Scientist: The target is 2-amino-4-hydroxy-6-hydroxymethyldihydropteridine pyrophosphokinase from Prevotellaceae: MKVHEVIISLASNENQEANMAKAREQLTQLMVEVHFTSAIWTEPVNTSRKEPYLNQLCKGTTTFGEGLLCEVLKETEKRLGRTRNEDGIVAIDLDLLQYDDQRHHLRDWSRDYVKNLLNEL

The starting design is an 88-residue minibinder: MNRLARKFKAFLAKVNNDPDREITKKNMRALVYGFVIVLELSLQGREPSDEELRATWRELFKDDPEAGEALFAEFEALTDEETERVLN

Colleague: Every structure and binding outcome here is predicted rather than measured.

Scientist: The first design is E40→P. In the binder's second helix, E40 forms a salt bridge with target R79. What happens?

Colleague: The substitution is predicted to be severely damaging, and no reliable bound arrangement emerges. Proline lacks a backbone amide hydrogen and probably disrupts the helix.

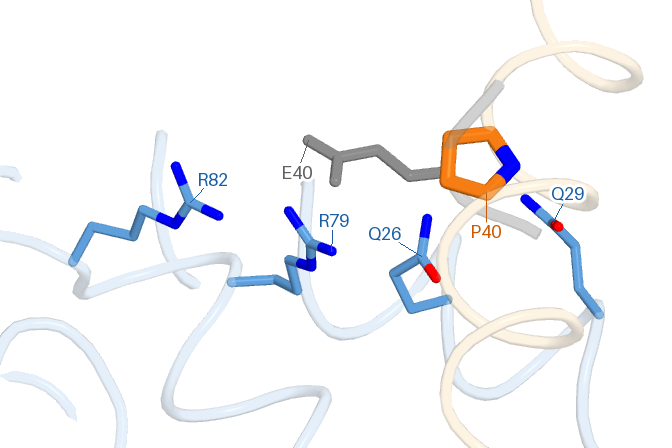
E40→P near target Q26, Q29, R79 and R82, with the old side chain gray, the new one orange and target residues blue. Throughout, dashed lines are the polar contacts of just the one model drawn; the description keeps to bonds found in a majority of the models.

Scientist: What about E40→W, replacing that same partner of target R79?

Colleague: It is predicted to be tolerated, without gain, so E40 stays. Tryptophan lies against target R79 and L80, which may compensate for the lost salt bridge.

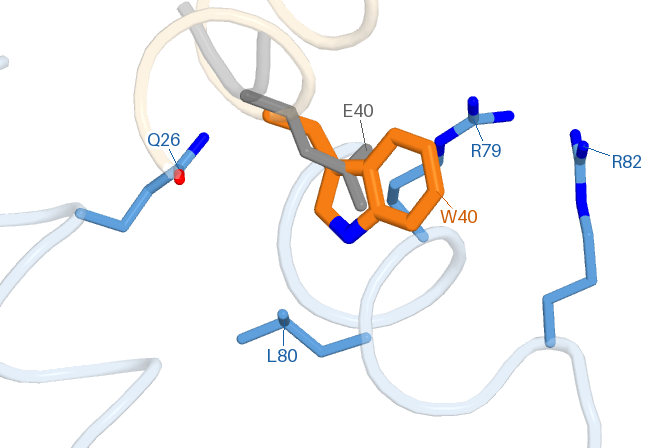
E40→W near target Q26, R79, L80 and R82.

Scientist: In the first helix, binder A13 touches target F64. How does A13→L fare?

Colleague: The predicted effect is strongly positive, making this the running best. Leucine also meets F64, and its larger hydrophobic side chain plausibly covers the ring better.

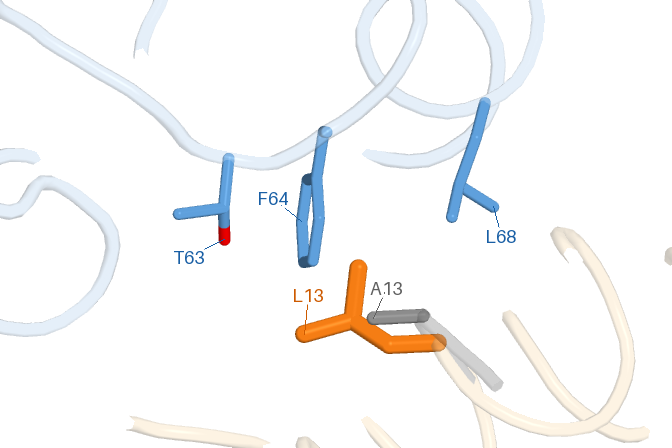
A13→L beside target T63, F64 and L68.

Scientist: Keeping L13, the next design adds R29→L/V32→A in the second helix. R29 now only grazes target E71 and E75, while V32 rests against target E71, V72 and E75.

Colleague: The pair is predicted to be advantageous and is carried forward. L29 rests against target E71, A32 lightly brushes target L68 and V72, and the binder shifts. Its K9 and N16 gain hydrogen bonds to the target backbone at Q29 and T63, respectively. Binder L12 takes over from K9 and L13 on target F64, and N16 leaves target L68. A smaller residue 32 may allow this reseating, but this design cannot separate the substitutions.

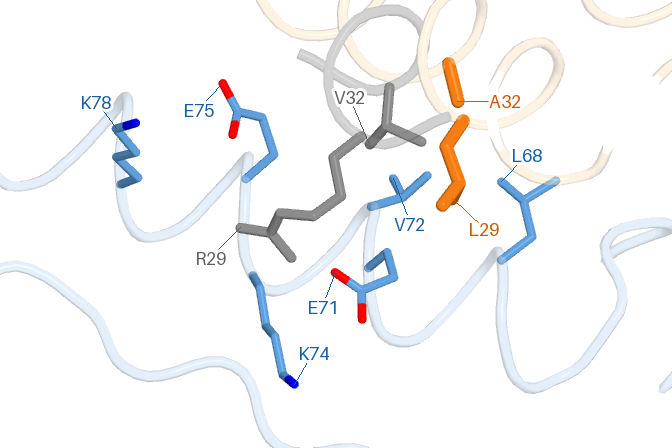
R29→L/V32→A near target L68, E71, V72 and E75.

Scientist: Then N16→A/Y33→K? Binder N16 hydrogen-bonds to target T63 and touches F64. Binder Y33 hydrogen-bonds to target E71 and lies along both E71 and E75.

Colleague: The predicted effect is negative, so neither is kept. A16 just grazes target L68, and K33 retains only the E75 contact. Binder N17 also loses its hydrogen bond to T63, although binder M1, K9 and L12 gain contacts. Losing the bonds to T63 could explain the decline, but either substitution might be responsible.

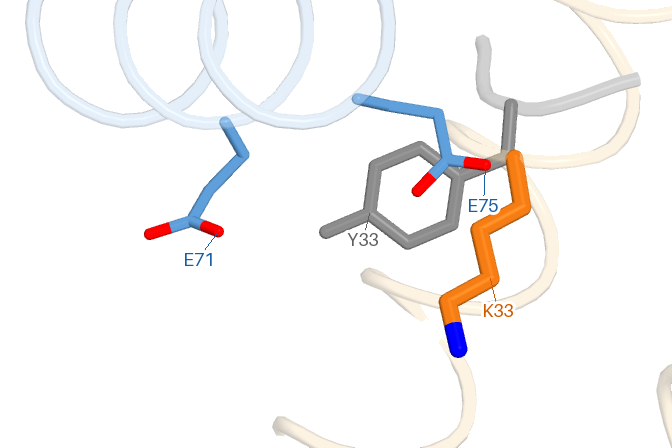
Y33→K with target E71 and E75.

Scientist: How about Y33→S/L43→D? Y33 has those same contacts, and L43, further along the second helix, meets target E25 and Q26.

Colleague: Together they are predicted to be very damaging and are dropped. S33 scarcely reaches target E75, D43 hydrogen-bonds to Q26, and binder L13 regains target F64. Serine covers little surface and aspartate may repel E25, so both could contribute.

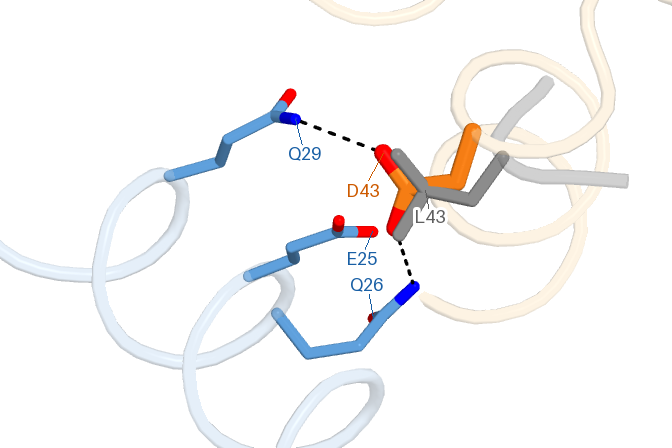
L43→D beside target E25, Q26 and Q29.

Scientist: Binder A32 sits lightly against target L68 and V72. What does restoring valine with A32→V do?

Colleague: It has a large negative predicted effect, so alanine stays. Valine makes fuller contact with both residues, but binder Y33 no longer lies against target E71. The branched side chain may hold the helix away from its preferred seat.

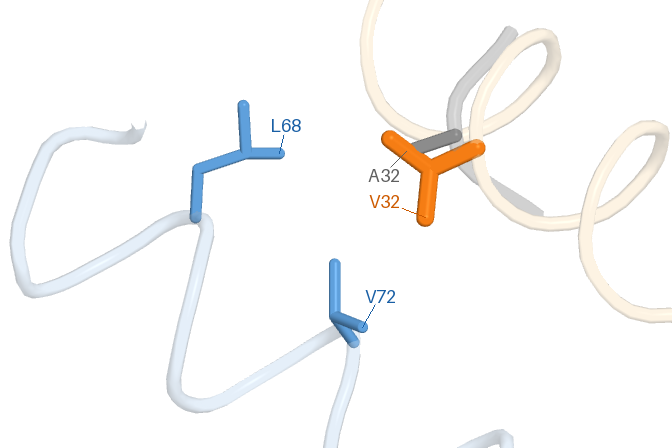
A32→V facing target L68 and V72.

Scientist: Binder M1, in the opening loop, touches target Q29. And M1→Y?

Colleague: Tyrosine is predicted to be highly damaging, and methionine remains. Y1 still touches Q29 and even adds a hydrogen bond to it, so the contacts do not explain the result.

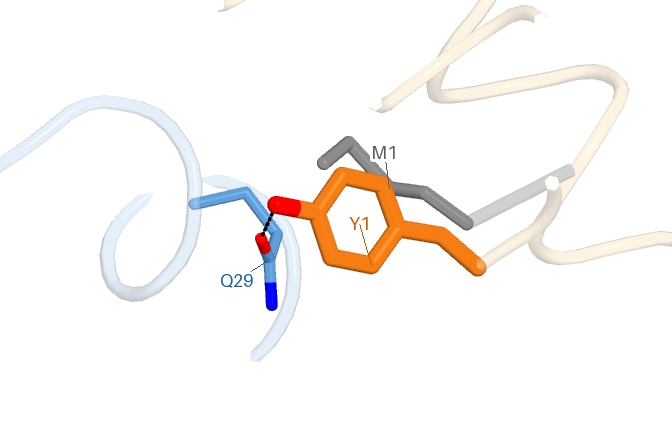
Binder M1→Y next to target Q29.

Scientist: Next is F35→R in the second helix, where phenylalanine rests against target L30.

Colleague: The predicted effect is strongly negative, and F35 stays. The binder can no longer be placed with confidence. A charged side chain is probably a poor match for this hydrophobic spot.

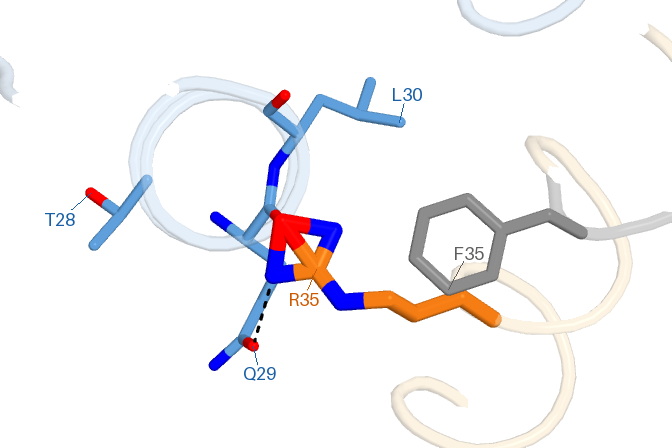
F35→R near target T28, Q29 and L30.

Scientist: One turn along, binder L39 contacts target Q26 and Q29. What comes of L39→F?

Colleague: This is also predicted to be severely damaging, with no dependable complex, so leucine is retained. Phenylalanine is hydrophobic too, but its rigid ring may not fit the space.

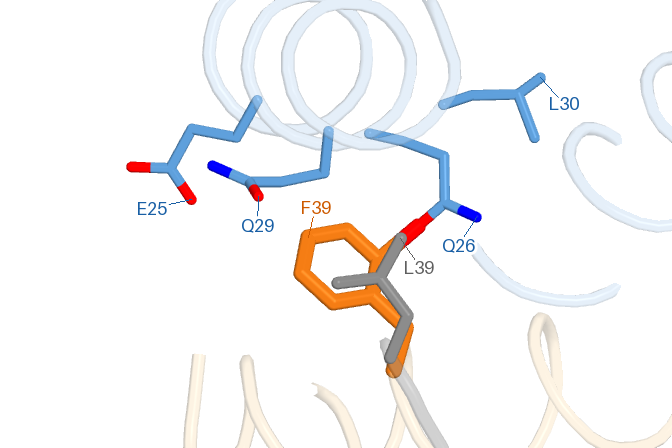
L39→F among target E25, Q26, Q29 and L30.

Scientist: What about N16→E, at the first-helix residue that touches target F64 and hydrogen-bonds to T63's backbone and side chain?

Colleague: The predicted effect is negative, leaving the running best unchanged. Glutamate contacts target F64 and L68 and bonds to the backbone of G65. Binder M1, K9 and L12 gain contacts, but binder N17 loses its bond to T63 and Y33 lets go of target E71. Asparagine's amide can both donate and accept hydrogen bonds, which probably suits T63 better than a carboxylate or alanine's methyl.

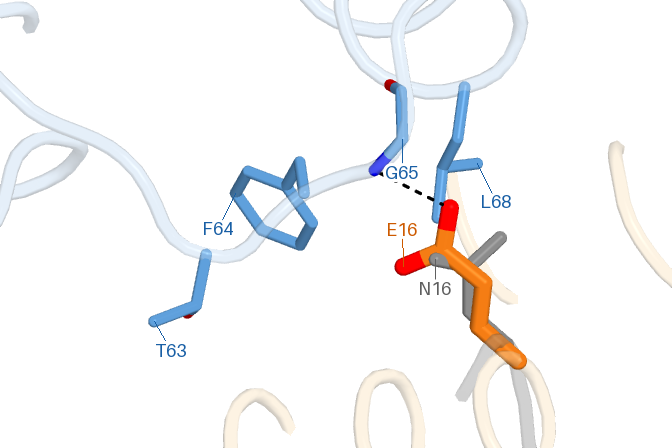
N16→E near target T63, F64, G65 and L68, with the old binder laid onto the new pose.

Scientist: Now Y33→K comes alone, replacing the tyrosine that bonds to target E71 and lies along E71 and E75.

Colleague: It is predicted to be advantageous and joins the running best. Lysine contacts E75, and its positive charge may suit this acidic patch even without a modelled salt bridge. That points to N16→A as the liability in the earlier pair.

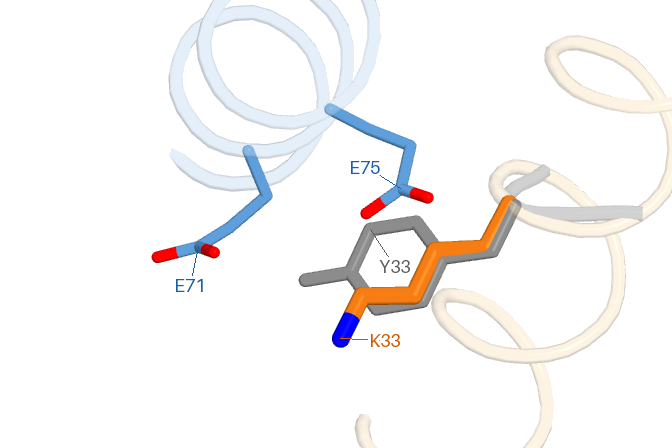
Y33→K beside target E71 and E75.

Scientist: With K33 in place, how does F35→I do at the contact with target L30?

Colleague: The predicted effect is sharply negative, so phenylalanine stays. Isoleucine hardly reaches L30, although binder V36 picks up target V72 and R79. Taken with arginine, this suggests the position needs both reach and hydrophobicity.

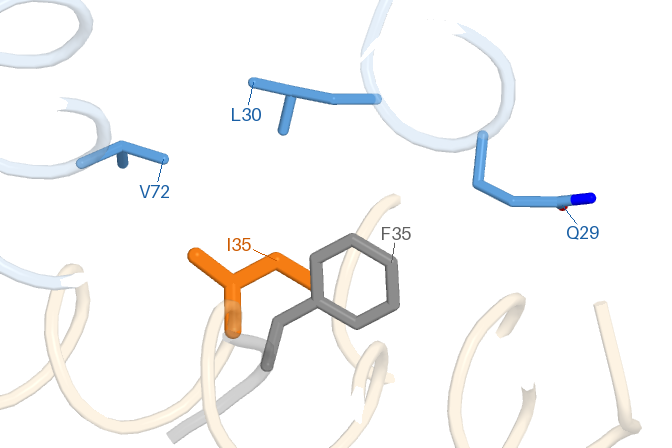
F35→I near target Q29, L30 and V72.

Scientist: Binder L39 now nestles against target Q26, Q29 and L30. What about L39→D?

Colleague: Aspartate is predicted to be very damaging and is not kept. Only the Q29 contact survives, and burying a charge is probably costly. Since phenylalanine also fares poorly, leucine's shape seems to matter as well as its nonpolar character.

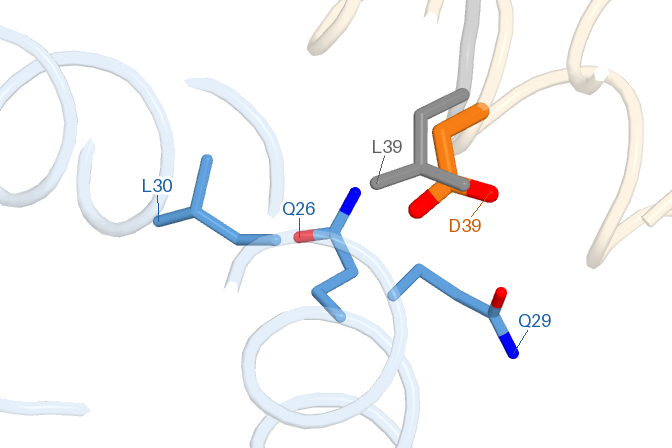
L39→D facing target Q26, Q29 and L30.

Scientist: Next is K9→M/L41→A. In the first helix, K9 hydrogen-bonds to the backbone of target Q29. In the second, L41 only brushes target R79.

Colleague: The pair has a large negative predicted effect and is discarded. M9 settles against target F64, and A41 has no consistent contact. Binder M1, L12 and L13 gain contacts, but N16 loses its hold on target T63 and F64. Removing lysine's hydrogen bond may let the first helix slip, though neither substitution is isolated.

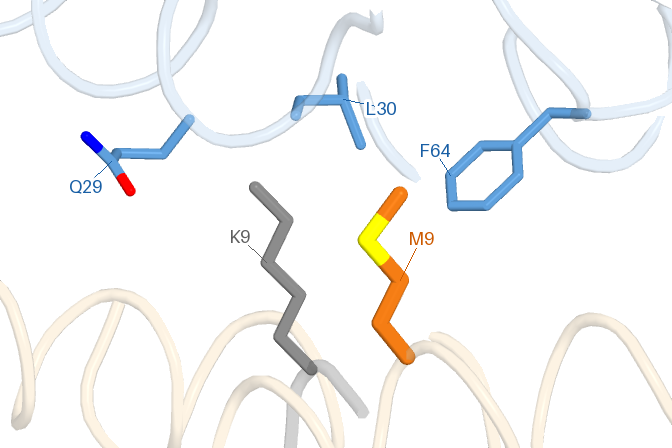
K9→M near target Q29, L30 and F64.

Scientist: E40→K reverses the charge of the binder residue that leans on target R79 and forms a salt bridge with it. What follows?

Colleague: The predicted effect is neutral, and E40 remains. Lysine still lies against R79 and hydrogen-bonds to its backbone, while its own backbone bonds to target Q26. As with tryptophan, other contacts appear able to replace the salt bridge.

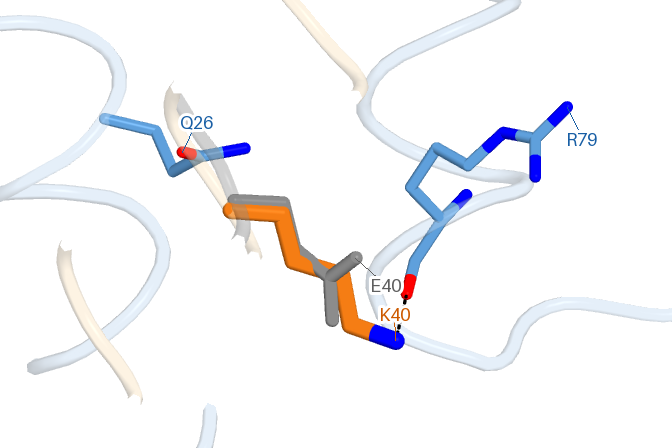
E40→K with target Q26 and R79.

Scientist: Binder I37, in the second helix, also touches target R79. And I37→W?

Colleague: It is predicted to be tolerated but no better, so isoleucine stays. Tryptophan keeps the R79 contact and binder V36 gains one, while E40 loses its salt bridge. These changes may roughly cancel.

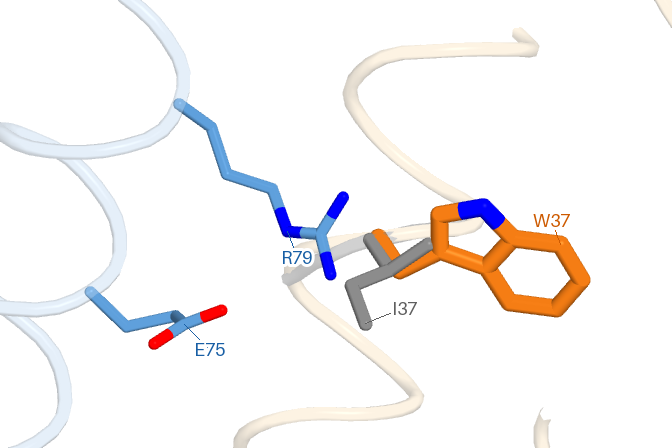
I37→W near target E75 and R79.

Scientist: What about N88→Q, in the binder's terminal loop, which has no lasting contact with the target?

Colleague: Essentially no change is predicted, and N88 is retained. Glutamine does not engage the target either, which probably explains the indifference, although binder L29 picks up target L68.

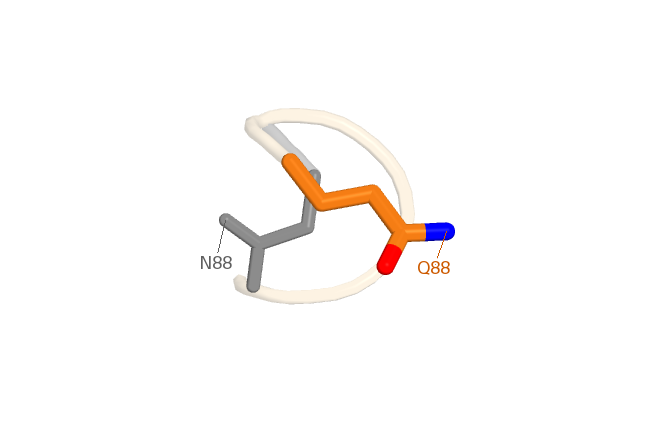
N88→Q, with no target residue close enough to be drawn.

Scientist: Which design is best overall?

Colleague: The one carrying A13→L/R29→L/V32→A/Y33→K. It is predicted to be far better than the start, with a confidently modelled interface.

Its sequence is: MNRLARKFKAFLLKVNNDPDREITKKNMLALAKGFVIVLELSLQGREPSDEELRATWRELFKDDPEAGEALFAEFEALTDEETERVLN

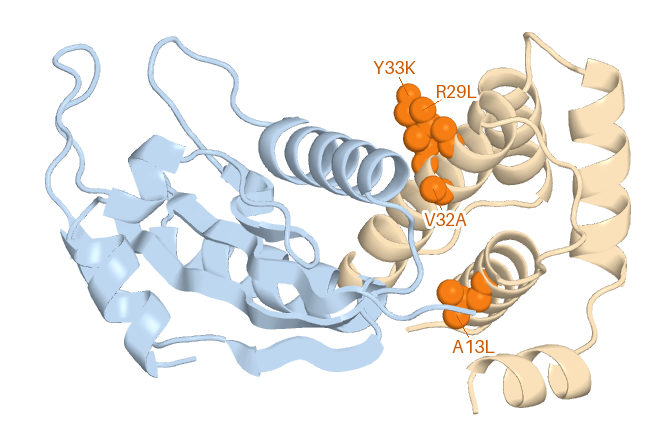
The whole final complex, with the target pale blue, the binder pale orange and side chains that differ from the start as orange spheres.

Scientist: So what does this target want from a binder?

Colleague: The predictions favor well-fitted hydrophobic residues on the binder's second helix: phenylalanine at 35 against target L30, leucine at 39 against target Q26, Q29 and L30, and a small alanine at 32 beside target L68. They prefer lysine at 33, by acidic target E75. Leucines at 29 and 43 meet target E71 and the E25 and Q26 pair, respectively, though neither is varied alone.

On the first helix, they favor asparagine at 16 bonding to target T63, and possibly lysine at 9 reaching the backbone of target Q29. Leucine is preferred to alanine at 13, although its contact with target F64 does not persist. Binder positions 37 and 40, near target R79, are more permissive.

The predictions argue against proline at 40, tyrosine at 1, valine at 32, charge or altered shape at 35 and 39, and substitutions that give up the hydrogen bonds to target T63.